# Mutating a helical minibinder against a bacterial CRM domain

The target is a CRM domain-containing protein from Pseudomonadota, a member of a family known for binding RNA. The site spans helices, strands and loops, with arginine, lysine and histidine side chains surrounding a small hydrophobic patch.

Target sequence: MELTPDQRRHLRGLAHHLNPVVMIGNQGLTDAVLREIAANLDAHELIKIRVLGDDRALREEFLQKICADLGAAAVQHIGKLLLIYRATASNGDKPKIALPKAKKSKA

Starting minibinder, 86 residues: SRRAFKRIIRKLAKKGYAAKSEKELKEILKEMLRADFAQFLEENPNASKKEKQEKKALLEQLERDVDEMDFQELQDYLKFLAEVLL

Backbone model:
Amino acid sequence: MELTPDQRRHLRGLAHHLNPVVMIGNQGLTDAVLREIAANLDAHELIKIRVLGDDRALREEFLQKICADLGAAAVQHIGKLLLIYRATASNGDKPKIALPKAKKSKA
Amino acid sequence: SRRAFKRIIRKLAKKGYAAKSEKELKEILKEMLRADFAQFLEENPNASKKEKQEKKALLEQLERDVDEMDFQELQDYLKFLAEVLL
């Protein structure tokens, strides 16, 4: 899933005010944690994840795998927090978060 | 007021960009987070006691997160906060 720069900036502003809803602990990114993340994306579209540990490269790997496995967009990796977004399914649910529209070609 | 808040955040960010130590930058970031919480209270006088307590708990957790960051992560968080609060 791809976000425009304006959409990413908008999501970063909203995400700052969120409480983390998922924690990735010492056992890492387990199947149970992935299911919890998916449920929270369905409920909120934009979520904040806290990751235990001091390994930034591992946290980046988690971010990439979560986005790949769940079809989510990476919004930001800041400190021990991962910010991710996935729009509510297009099959009849409207998105809960309105994003800035991508600009059409300029006149 | 929103204008006064943004002046505070600009001043803190400027100090943060010049900071040379983790201790100094951690305190600046905590001041930015506290100012954001104070702004929330000013803008939401009708928020419930529970909502205010939850927002305060978030502030306290973010302050603990700041204490766990190294200097580069603190610099990145400063850029993030300046971007989202201004």
């Amino acid at each position: 899933m791809e976000l425009t720069p304006d959409q990413r900036r908008h999501l970063r502003g909203l995400a700052h005010h969120l409480n983390p809803v998922v924690m990735i602990g010492n056992q890492g990114l387990t199947d149970a944690v992935l299911r919890e993340i998916a449920a929270n994306l369905d409920a909120h579209e934009l979520i904040k994840i806290r990751v235990l540990g001091d390994d930034r490269a591992l946290r980046e790997e988690f971010l990439q795998k979560i986005c790949a496995d769940l079809g989510a967009a990476a919004v930001q990796h800041i400190g021990k927090l991962l910010l991710i977004y996935r729009a509510t399914a297009s099959n009849g649910d409207k998105p809960k978060i309105a994003l800035p529209k991508a600009k059409k070609s300029k006149a | 007021s929103r204008r006064a808040f943004k002046r505070i955040i600009r001043k803190l960010a400027k100090k943060g960009y010049a900071a040379k130590s983790e201790k100094e930058l951690k305190e600046i970031l905590k001041e930015m987070l506290r100012a954001d919480f104070a702004q929330f209270l000013e803008e939401n006088p009708n928020a419930s006691k529970k909502e205010k307590q939850e927002k305060k708990a978030l502030l306290e957790q973010l302050e603990r997160d700041v204490d766990e960051m190294d200097f580069q992560e603190l610099q990145d968080y400063l850029k993030f906060l300046a971007e989202v609060l201004l």

On the target, Ile78, Leu81 and Leu83 form the patch. Arg9, Arg12, His16 and His17 line a nearby helix, while Arg50, Arg56, Arg59 and Lys80 supply further positive charge. The binder faces this surface with its second, third and fourth helices.

All structures and binding outcomes here are computed predictions, not measurements. Each design is made from, and compared with, the best one so far, called the parent.

## Gln39Ala and Asp76Glu

Together, Gln39Ala and Asp76Glu are predicted to be beneficial. In binder helix 4, Asp76 only grazes target Ile78, whereas Glu76 forms a salt bridge with target Arg56, probably because the extra methylene extends its reach. Position 39, in helix 2, has no lasting target contact before or after. The bridge is the likelier source of the gain, though neither mutation is tested alone. This design becomes the parent.

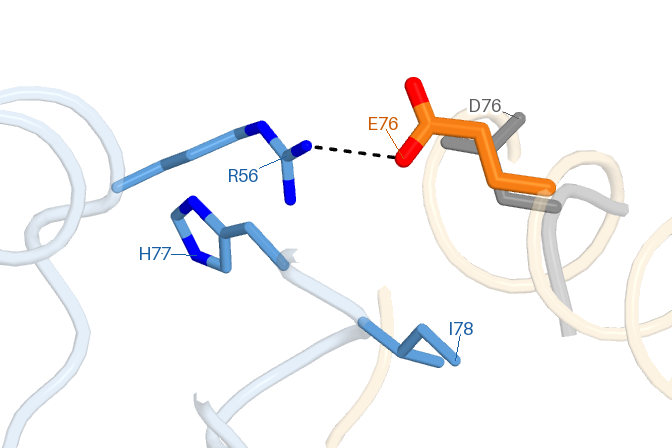
Asp76Glu near target Arg56, His77 and Ile78, with the old side chain in gray, the new one in orange and target residues in blue. In every panel, a dashed line is a polar contact in that particular model; the description keeps to bonds found in a majority of the models.

## Glu76Leu and Tyr77Met

With Glu76Leu and Tyr77Met, predicted binding is greatly reduced. In the parent's helix 4, Glu76 pairs with target Arg56 and Tyr77 rests against target Ile78. The mutant cannot be placed reliably on the target and is discarded. Loss of the charge, the aromatic ring or both could be responsible.

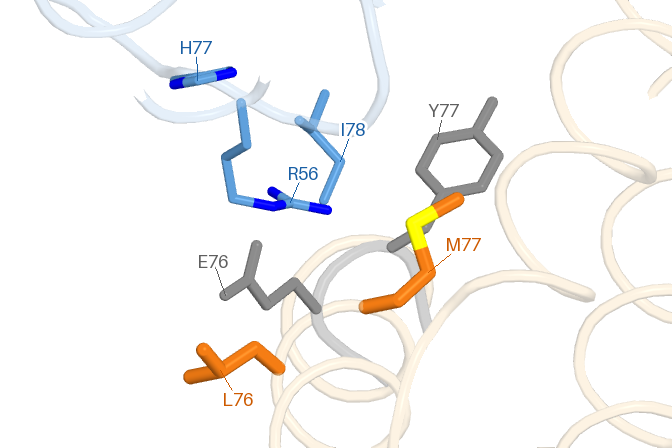
Glu76Leu and Tyr77Met beside target Arg56, His77 and Ile78.

## Asp36Leu

Asp36Leu is predicted to be strongly deleterious. Asp36, in binder helix 2, hydrogen bonds to target His16, which a leucine side chain cannot do. This one change leaves no credible bound arrangement, suggesting that a polar partner for the histidine helps to anchor the binder. The parent keeps Asp36.

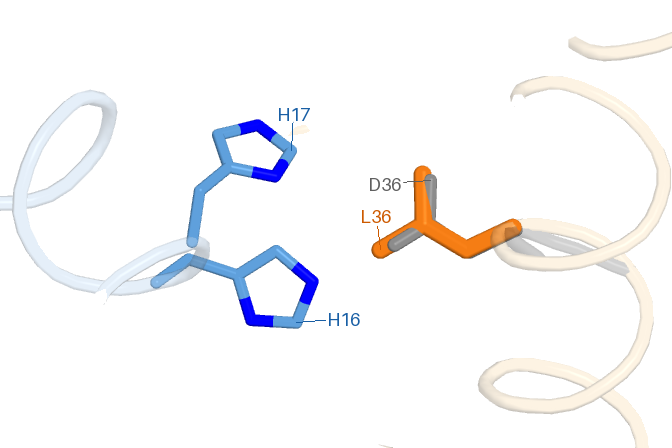
Asp36Leu overlaid on the parent's pose, with target His16 and His17.

## Glu73Ala and Glu83Val

The design with Glu73Ala and Glu83Val is a far poorer predicted binder. The parent's glutamates lie toward opposite ends of helix 4: Glu73 forms salt bridges with target Arg56 and Arg59 and contacts Gly79, while Glu83 pairs with target Arg12 and lies against Arg9. Without them, the binder's position is uncertain. The acids plausibly fasten both ends of the helix, and both are retained.

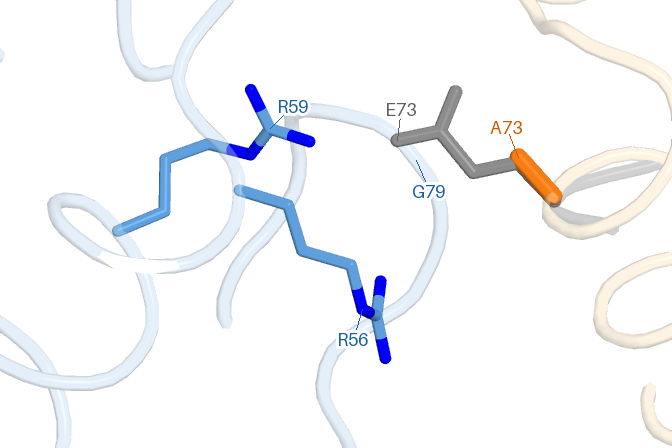
Glu73Ala with target Arg56, Arg59 and Gly79.

## Gln61Met, Leu62Tyr and Leu81Phe

Combining Gln61Met, Leu62Tyr and Leu81Phe reduces predicted binding. In binder helix 3, Met61 keeps the glutamine's contact with target Arg50 and adds target Pro20 and Leu81. Binder Leu62 only skims target His16, but Tyr62 lies against target His16 and Leu81 and hydrogen bonds to target Lys48 and the His16 backbone. In binder helix 4, Phe81 also turns a marginal His16 contact into packing.

Elsewhere, binder Glu73, Phe80 and Val84 lose contact with target Gly79, His16 and Gly13, respectively. Binder Lys55 gains a hydrogen bond to the target His17 backbone, but binder Glu68 approaches the like charge of target Asp54. The bulkier residues may win their contacts at the expense of the existing fit. None is kept.

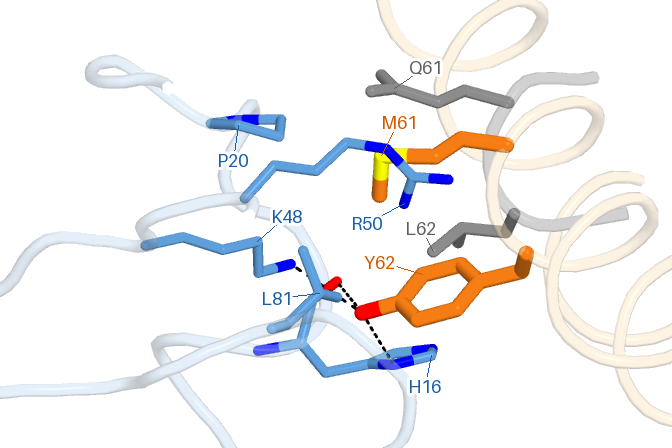
Leu62Tyr and Gln61Met among target His16, Pro20, Lys48, Arg50 and Leu81.

## Glu76His and Glu83Lys

Glu76His with Glu83Lys is predicted to be highly deleterious. The parent's salt bridges to target Arg56 and Arg12 depend on these two acids, and the mutant yields no dependable complex. Histidine is mostly uncharged and lysine is positive, so the pair probably removes attraction and adds repulsion. The parent stands.

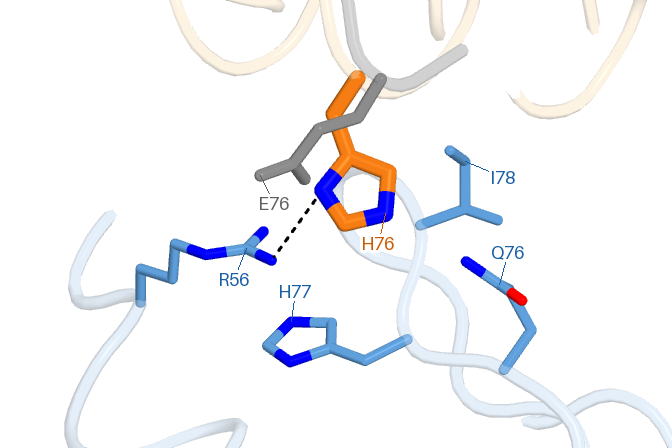
Glu76His near target Arg56, Gln76, His77 and Ile78.

## Phe80Tyr

Phe80Tyr leaves predicted binding essentially unchanged. From binder helix 4, either ring sits against target Arg12, His16, Gln76, Ile78 and Leu83. Tyrosine adds hydrogen bonds to the backbone of target Arg12 and His16, but these may only repay the cost of taking its hydroxyl out of water. It is not adopted.

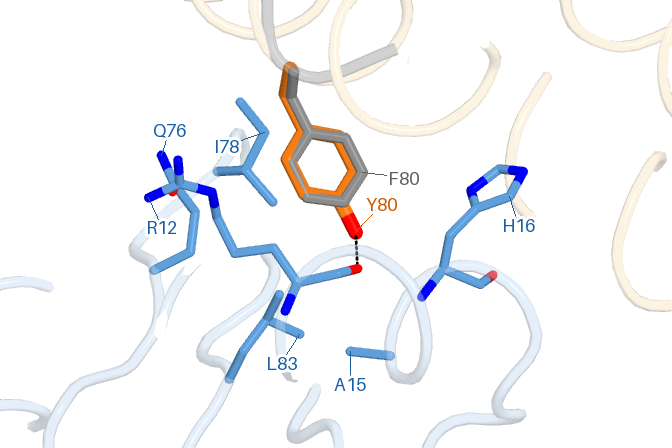
Phe80Tyr among target Arg12, Ala15, His16, Gln76, Ile78 and Leu83.

## Asn46Asp

Asn46Asp is predicted to be neutral. This binder loop position has no persistent contact with the target as either residue. Extra negative charge seems to offer little without a partner, even against so basic a site, and Asn46 stays.

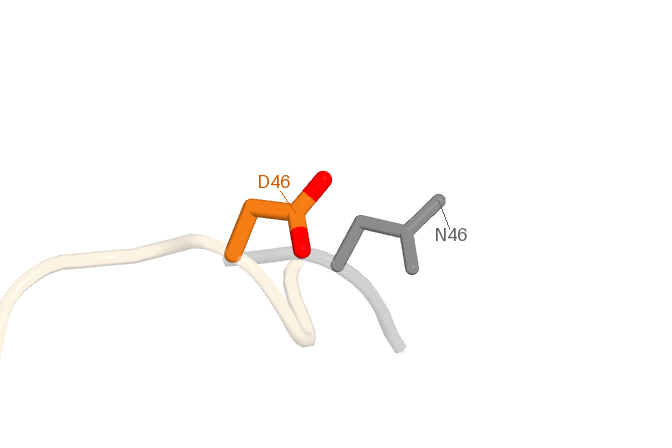
Asn46Asp, with no target residue near enough to draw.

## Asp65Ser

Asp65Ser makes a poorer predicted binder. Asp65, in binder helix 3, forms a salt bridge with target Arg50, whereas serine contacts target Ile78. Binder Met69 also picks up Ile78, while binder Glu73 and Phe80 lose their packing against target Gly79 and Leu83, respectively. The new contacts apparently cannot replace the charge pair, so the mutation is dropped.

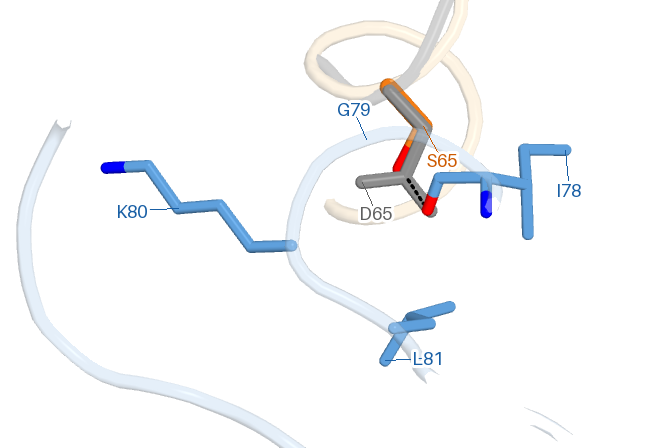
Asp65Ser with the parent overlaid on the new pose, beside target Ile78, Gly79, Lys80 and Leu81.

## Glu73Gly, Leu81Glu and Glu83Leu

With Glu73Gly, Leu81Glu and Glu83Leu, predicted binding is sharply reduced. Binder helix 4 gives up the acids that pair with target Arg56, Arg59 and Arg12, and gains one where leucine had only brushed target His16. No convincing complex emerges. Lost salt bridges are a likely cause, and glycine may also loosen the helix, but the effects cannot be separated. The parent is retained.

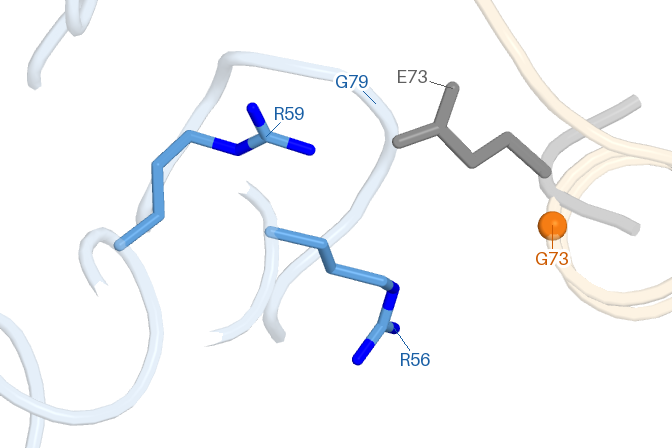
Glu73Gly facing target Arg56, Arg59 and Gly79.

## Glu83Ile

On its own, Glu83Ile is predicted to be deleterious. Isoleucine preserves the packing against target Arg9 but loses the salt bridge to target Arg12, and binder Glu73 slips off target Gly79. This single mutation suggests that the charge at binder position 83 contributes beyond simple packing. Glu83 remains.

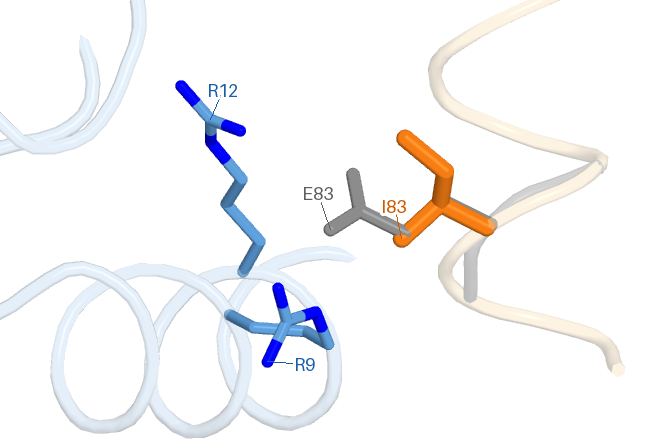
Glu83Ile next to target Arg9 and Arg12.

## Leu85Asp

Leu85Asp gives a much poorer predicted binder. Near the end of binder helix 4, a glancing contact with target His16 becomes an equally faint one with target Gly13, and binder Val84 loses target Arg12. These small shifts do not explain so large an effect. Aspartate might destabilize the helix end or its packing within the binder. Leu85 is kept.

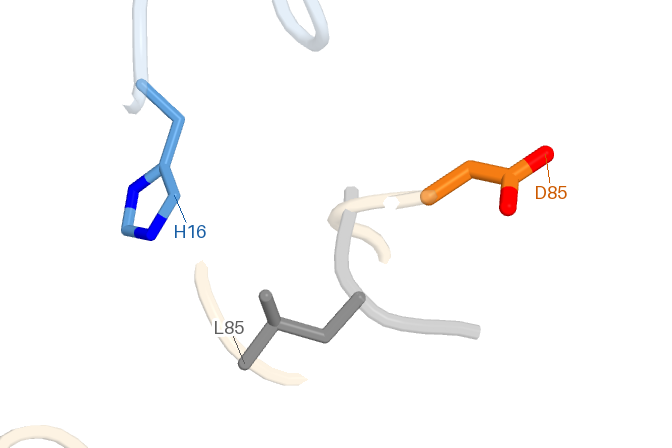
Leu85Asp near target His16.

## Phe80Leu

Phe80Leu improves predicted binding. Leucine keeps the contacts with target Arg12, Gln76 and Ile78 but no longer reaches His16 or Leu83. Binder Lys55 gains a hydrogen bond to the target His17 backbone as binder Leu58 loses its packing on that residue. Binder Glu73 loses its bridge to target Arg59 and its packing against Gly79, and binder Glu68 nears target Asp54.

With so much lost, the contacts do not readily explain the gain, although a smaller side chain may let the helices settle differently. This design becomes the parent.

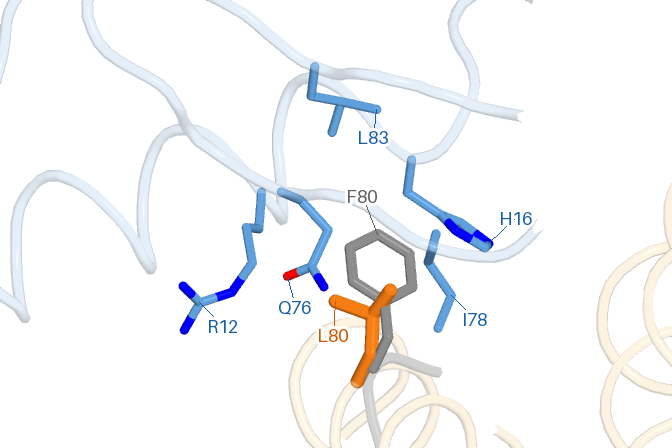
Phe80Leu among target Arg12, His16, Gln76, Ile78 and Leu83.

## Asp65Tyr

Asp65Tyr is predicted to be severely deleterious. Tyrosine lies against target Arg50 and Leu81 in place of the aspartate's salt bridge to Arg50. Binder Glu68 now pairs with that arginine, and binder Leu58 and Glu73 regain target His17 and Arg59, while binder Lys55 and Gln61 lose their contacts. As with serine, the result points to a need for an acid at position 65 itself, and the ring's bulk may add to the penalty. The parent keeps Asp65.

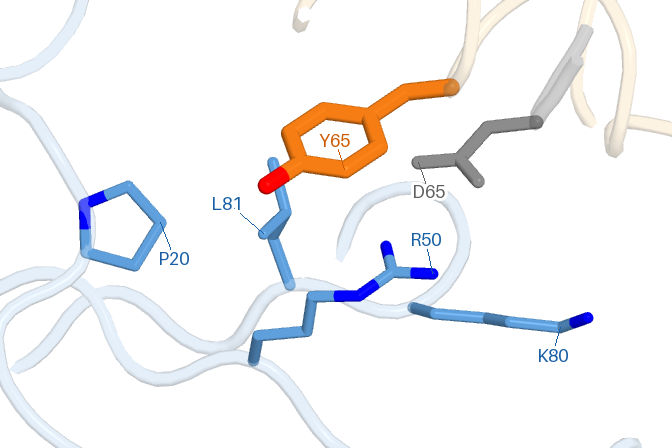
Asp65Tyr beside target Pro20, Arg50, Lys80 and Leu81.

## Glu73Asp and Leu80Phe

When Glu73Asp accompanies Leu80Phe, predicted binding is reduced. The parent's Glu73 pairs with target Arg56 and hydrogen bonds to the Gly79 backbone. Asp73 pairs with both Arg56 and Arg59 and packs against Gly79 without that hydrogen bond. Binder Phe80 recovers target His16 and Leu83, and binder Met69 gains target Gly79.

The added contacts do not account for the decline. Undoing the favorable leucine could be enough, so the effect of the shorter acid is unresolved. This design is set aside.

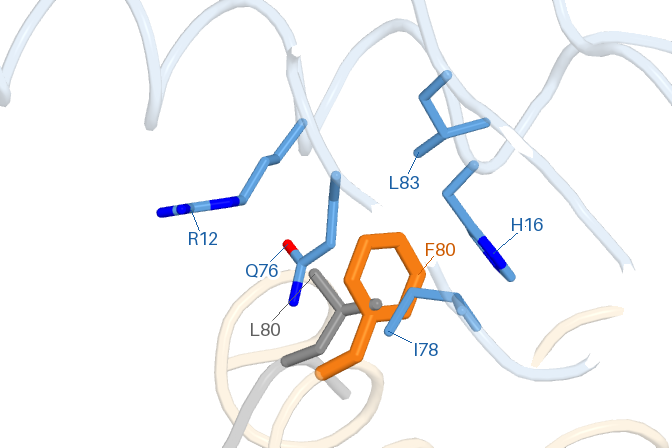
Leu80Phe with target Arg12, His16, Gln76, Ile78 and Leu83.

## Leu62Gln and Glu63Lys

The design carrying Leu62Gln and Glu63Lys is a poorer predicted binder. In binder helix 3, position 62 trades a faint contact with target Leu81 for a hydrogen bond to the target His16 backbone, while position 63 has no stable contact either way. Binder Lys55 loses its hydrogen bond to target His17, and binder Glu68 moves away from target Asp54 but loses its salt bridge to target Lys80. Those lost bonds, or the added positive charge, may outweigh the gain. Neither mutation is kept.

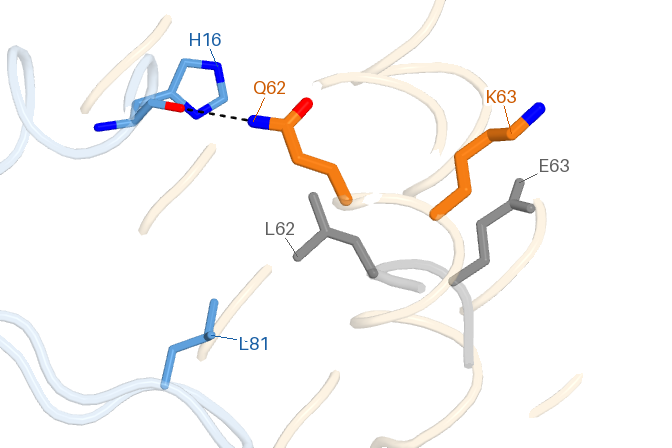
Leu62Gln and Glu63Lys with target His16 and Leu81.

## Asp36Asn, Gln61Glu and Glu73Ser

Asp36Asn, Gln61Glu and Glu73Ser together are predicted to be strongly deleterious. In the parent, these positions engage target His16, Arg50, and Arg56 with Gly79, respectively. The mutant has no well-defined placement. A new acid at position 61 apparently cannot offset removing those at 36 and 73, though no single mutation can be blamed. The parent stays in place.

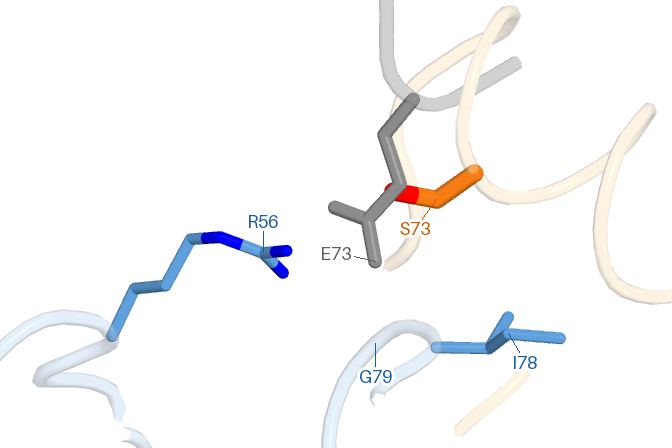
Glu73Ser near target Arg56, Ile78 and Gly79.

## Asp36Ser, Asp65Glu and Glu73Ser

With Asp36Ser, Asp65Glu and Glu73Ser, predicted binding is drastically reduced. Binder position 65 keeps the charge that pairs with target Arg50 in the parent, but short, neutral serines replace the acids that meet target His16 and Arg56. No trustworthy complex results, and the design is discarded. Losing the same two acids as in the previous design is a plausible common cause.

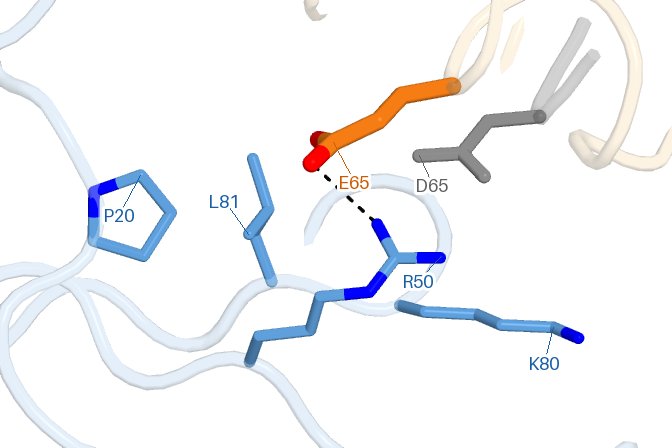
Asp65Glu beside target Pro20, Arg50, Lys80 and Leu81.

## Asp36Glu, Asp65Glu and Leu80Phe

The combination of Asp36Glu, Asp65Glu and Leu80Phe is a better predicted binder. Binder Glu36 retains the hydrogen bond to target His16 and now packs against it too. Glu65 retains the salt bridge to target Arg50 and adds packing against that arginine and target Leu81. Phe80 again reaches target His16 and Leu83.

Along binder helix 3, Glu68 leaves target Asp54 and pairs with Arg50, Gln61 shifts from target Arg50 to Pro20, and Leu58 regains target His17 as Lys55 loses its hydrogen bond there. The longer acids plausibly add contact surface while preserving charge, but the gain belongs to the three mutations together. All are carried forward.

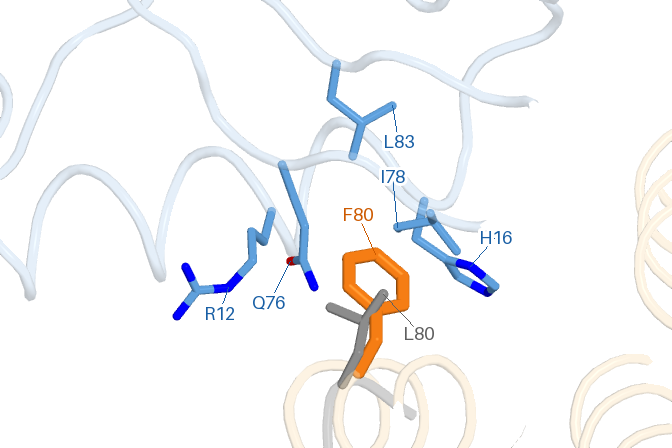
Leu80Phe surrounded by target Arg12, His16, Gln76, Ile78 and Leu83.

## The resulting design: Asp36Glu, Gln39Ala, Asp65Glu and Asp76Glu

That last design is the best overall and a far better predicted binder than the starting sequence. Position 80 has returned to its original phenylalanine, and each remaining mutation that contacts the target lengthens an aspartate to a glutamate. The modelled interface is confident.

Final sequence: SRRAFKRIIRKLAKKGYAAKSEKELKEILKEMLRAEFAAFLEENPNASKKEKQEKKALLEQLEREVDEMDFQELQEYLKFLAEVLL

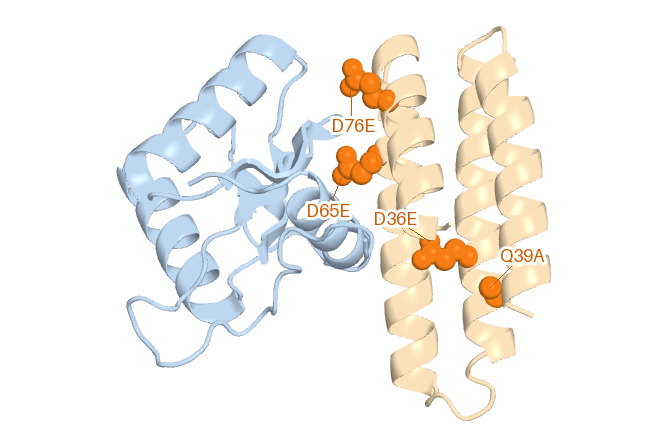
The whole final complex, with the target in pale blue, the binder in pale orange and side chains that differ from the start as orange spheres.

## What this target wants from a binder

The predictions favor well-placed acids around a compact hydrophobic center. On binder helix 4, Glu73 pairs with target Arg56 and Arg59, Glu76 with Arg56, and Glu83 with Arg9 and Arg12. On helix 3, Glu65 and Glu68 share target Arg50, and Glu68 also reaches Lys80. On helix 2, Glu36 hydrogen bonds to target His16. Glutamate is favored at binder positions 36, 65 and 76, although each gain comes from a combination of mutations.

The center calls for nonpolar or aromatic side chains: binder Tyr77 against target Ile78, Val84 against target Arg12, Gly13 and His16, and position 80 between the target's helix and strands. That position accepts phenylalanine, tyrosine or leucine. Leucine does best as a single change, while the best overall design has phenylalanine.

The predictions disfavor replacing interface acids with neutral or positive residues, as single mutations show at binder positions 36, 65 and 83 and combinations suggest at 73 and 76. They also disfavor aspartate in place of binder Leu85, despite its minimal target contact. Extra bulk and extra hydrogen bonds do not reliably improve predicted binding, and every predicted gain keeps the interface acids negatively charged.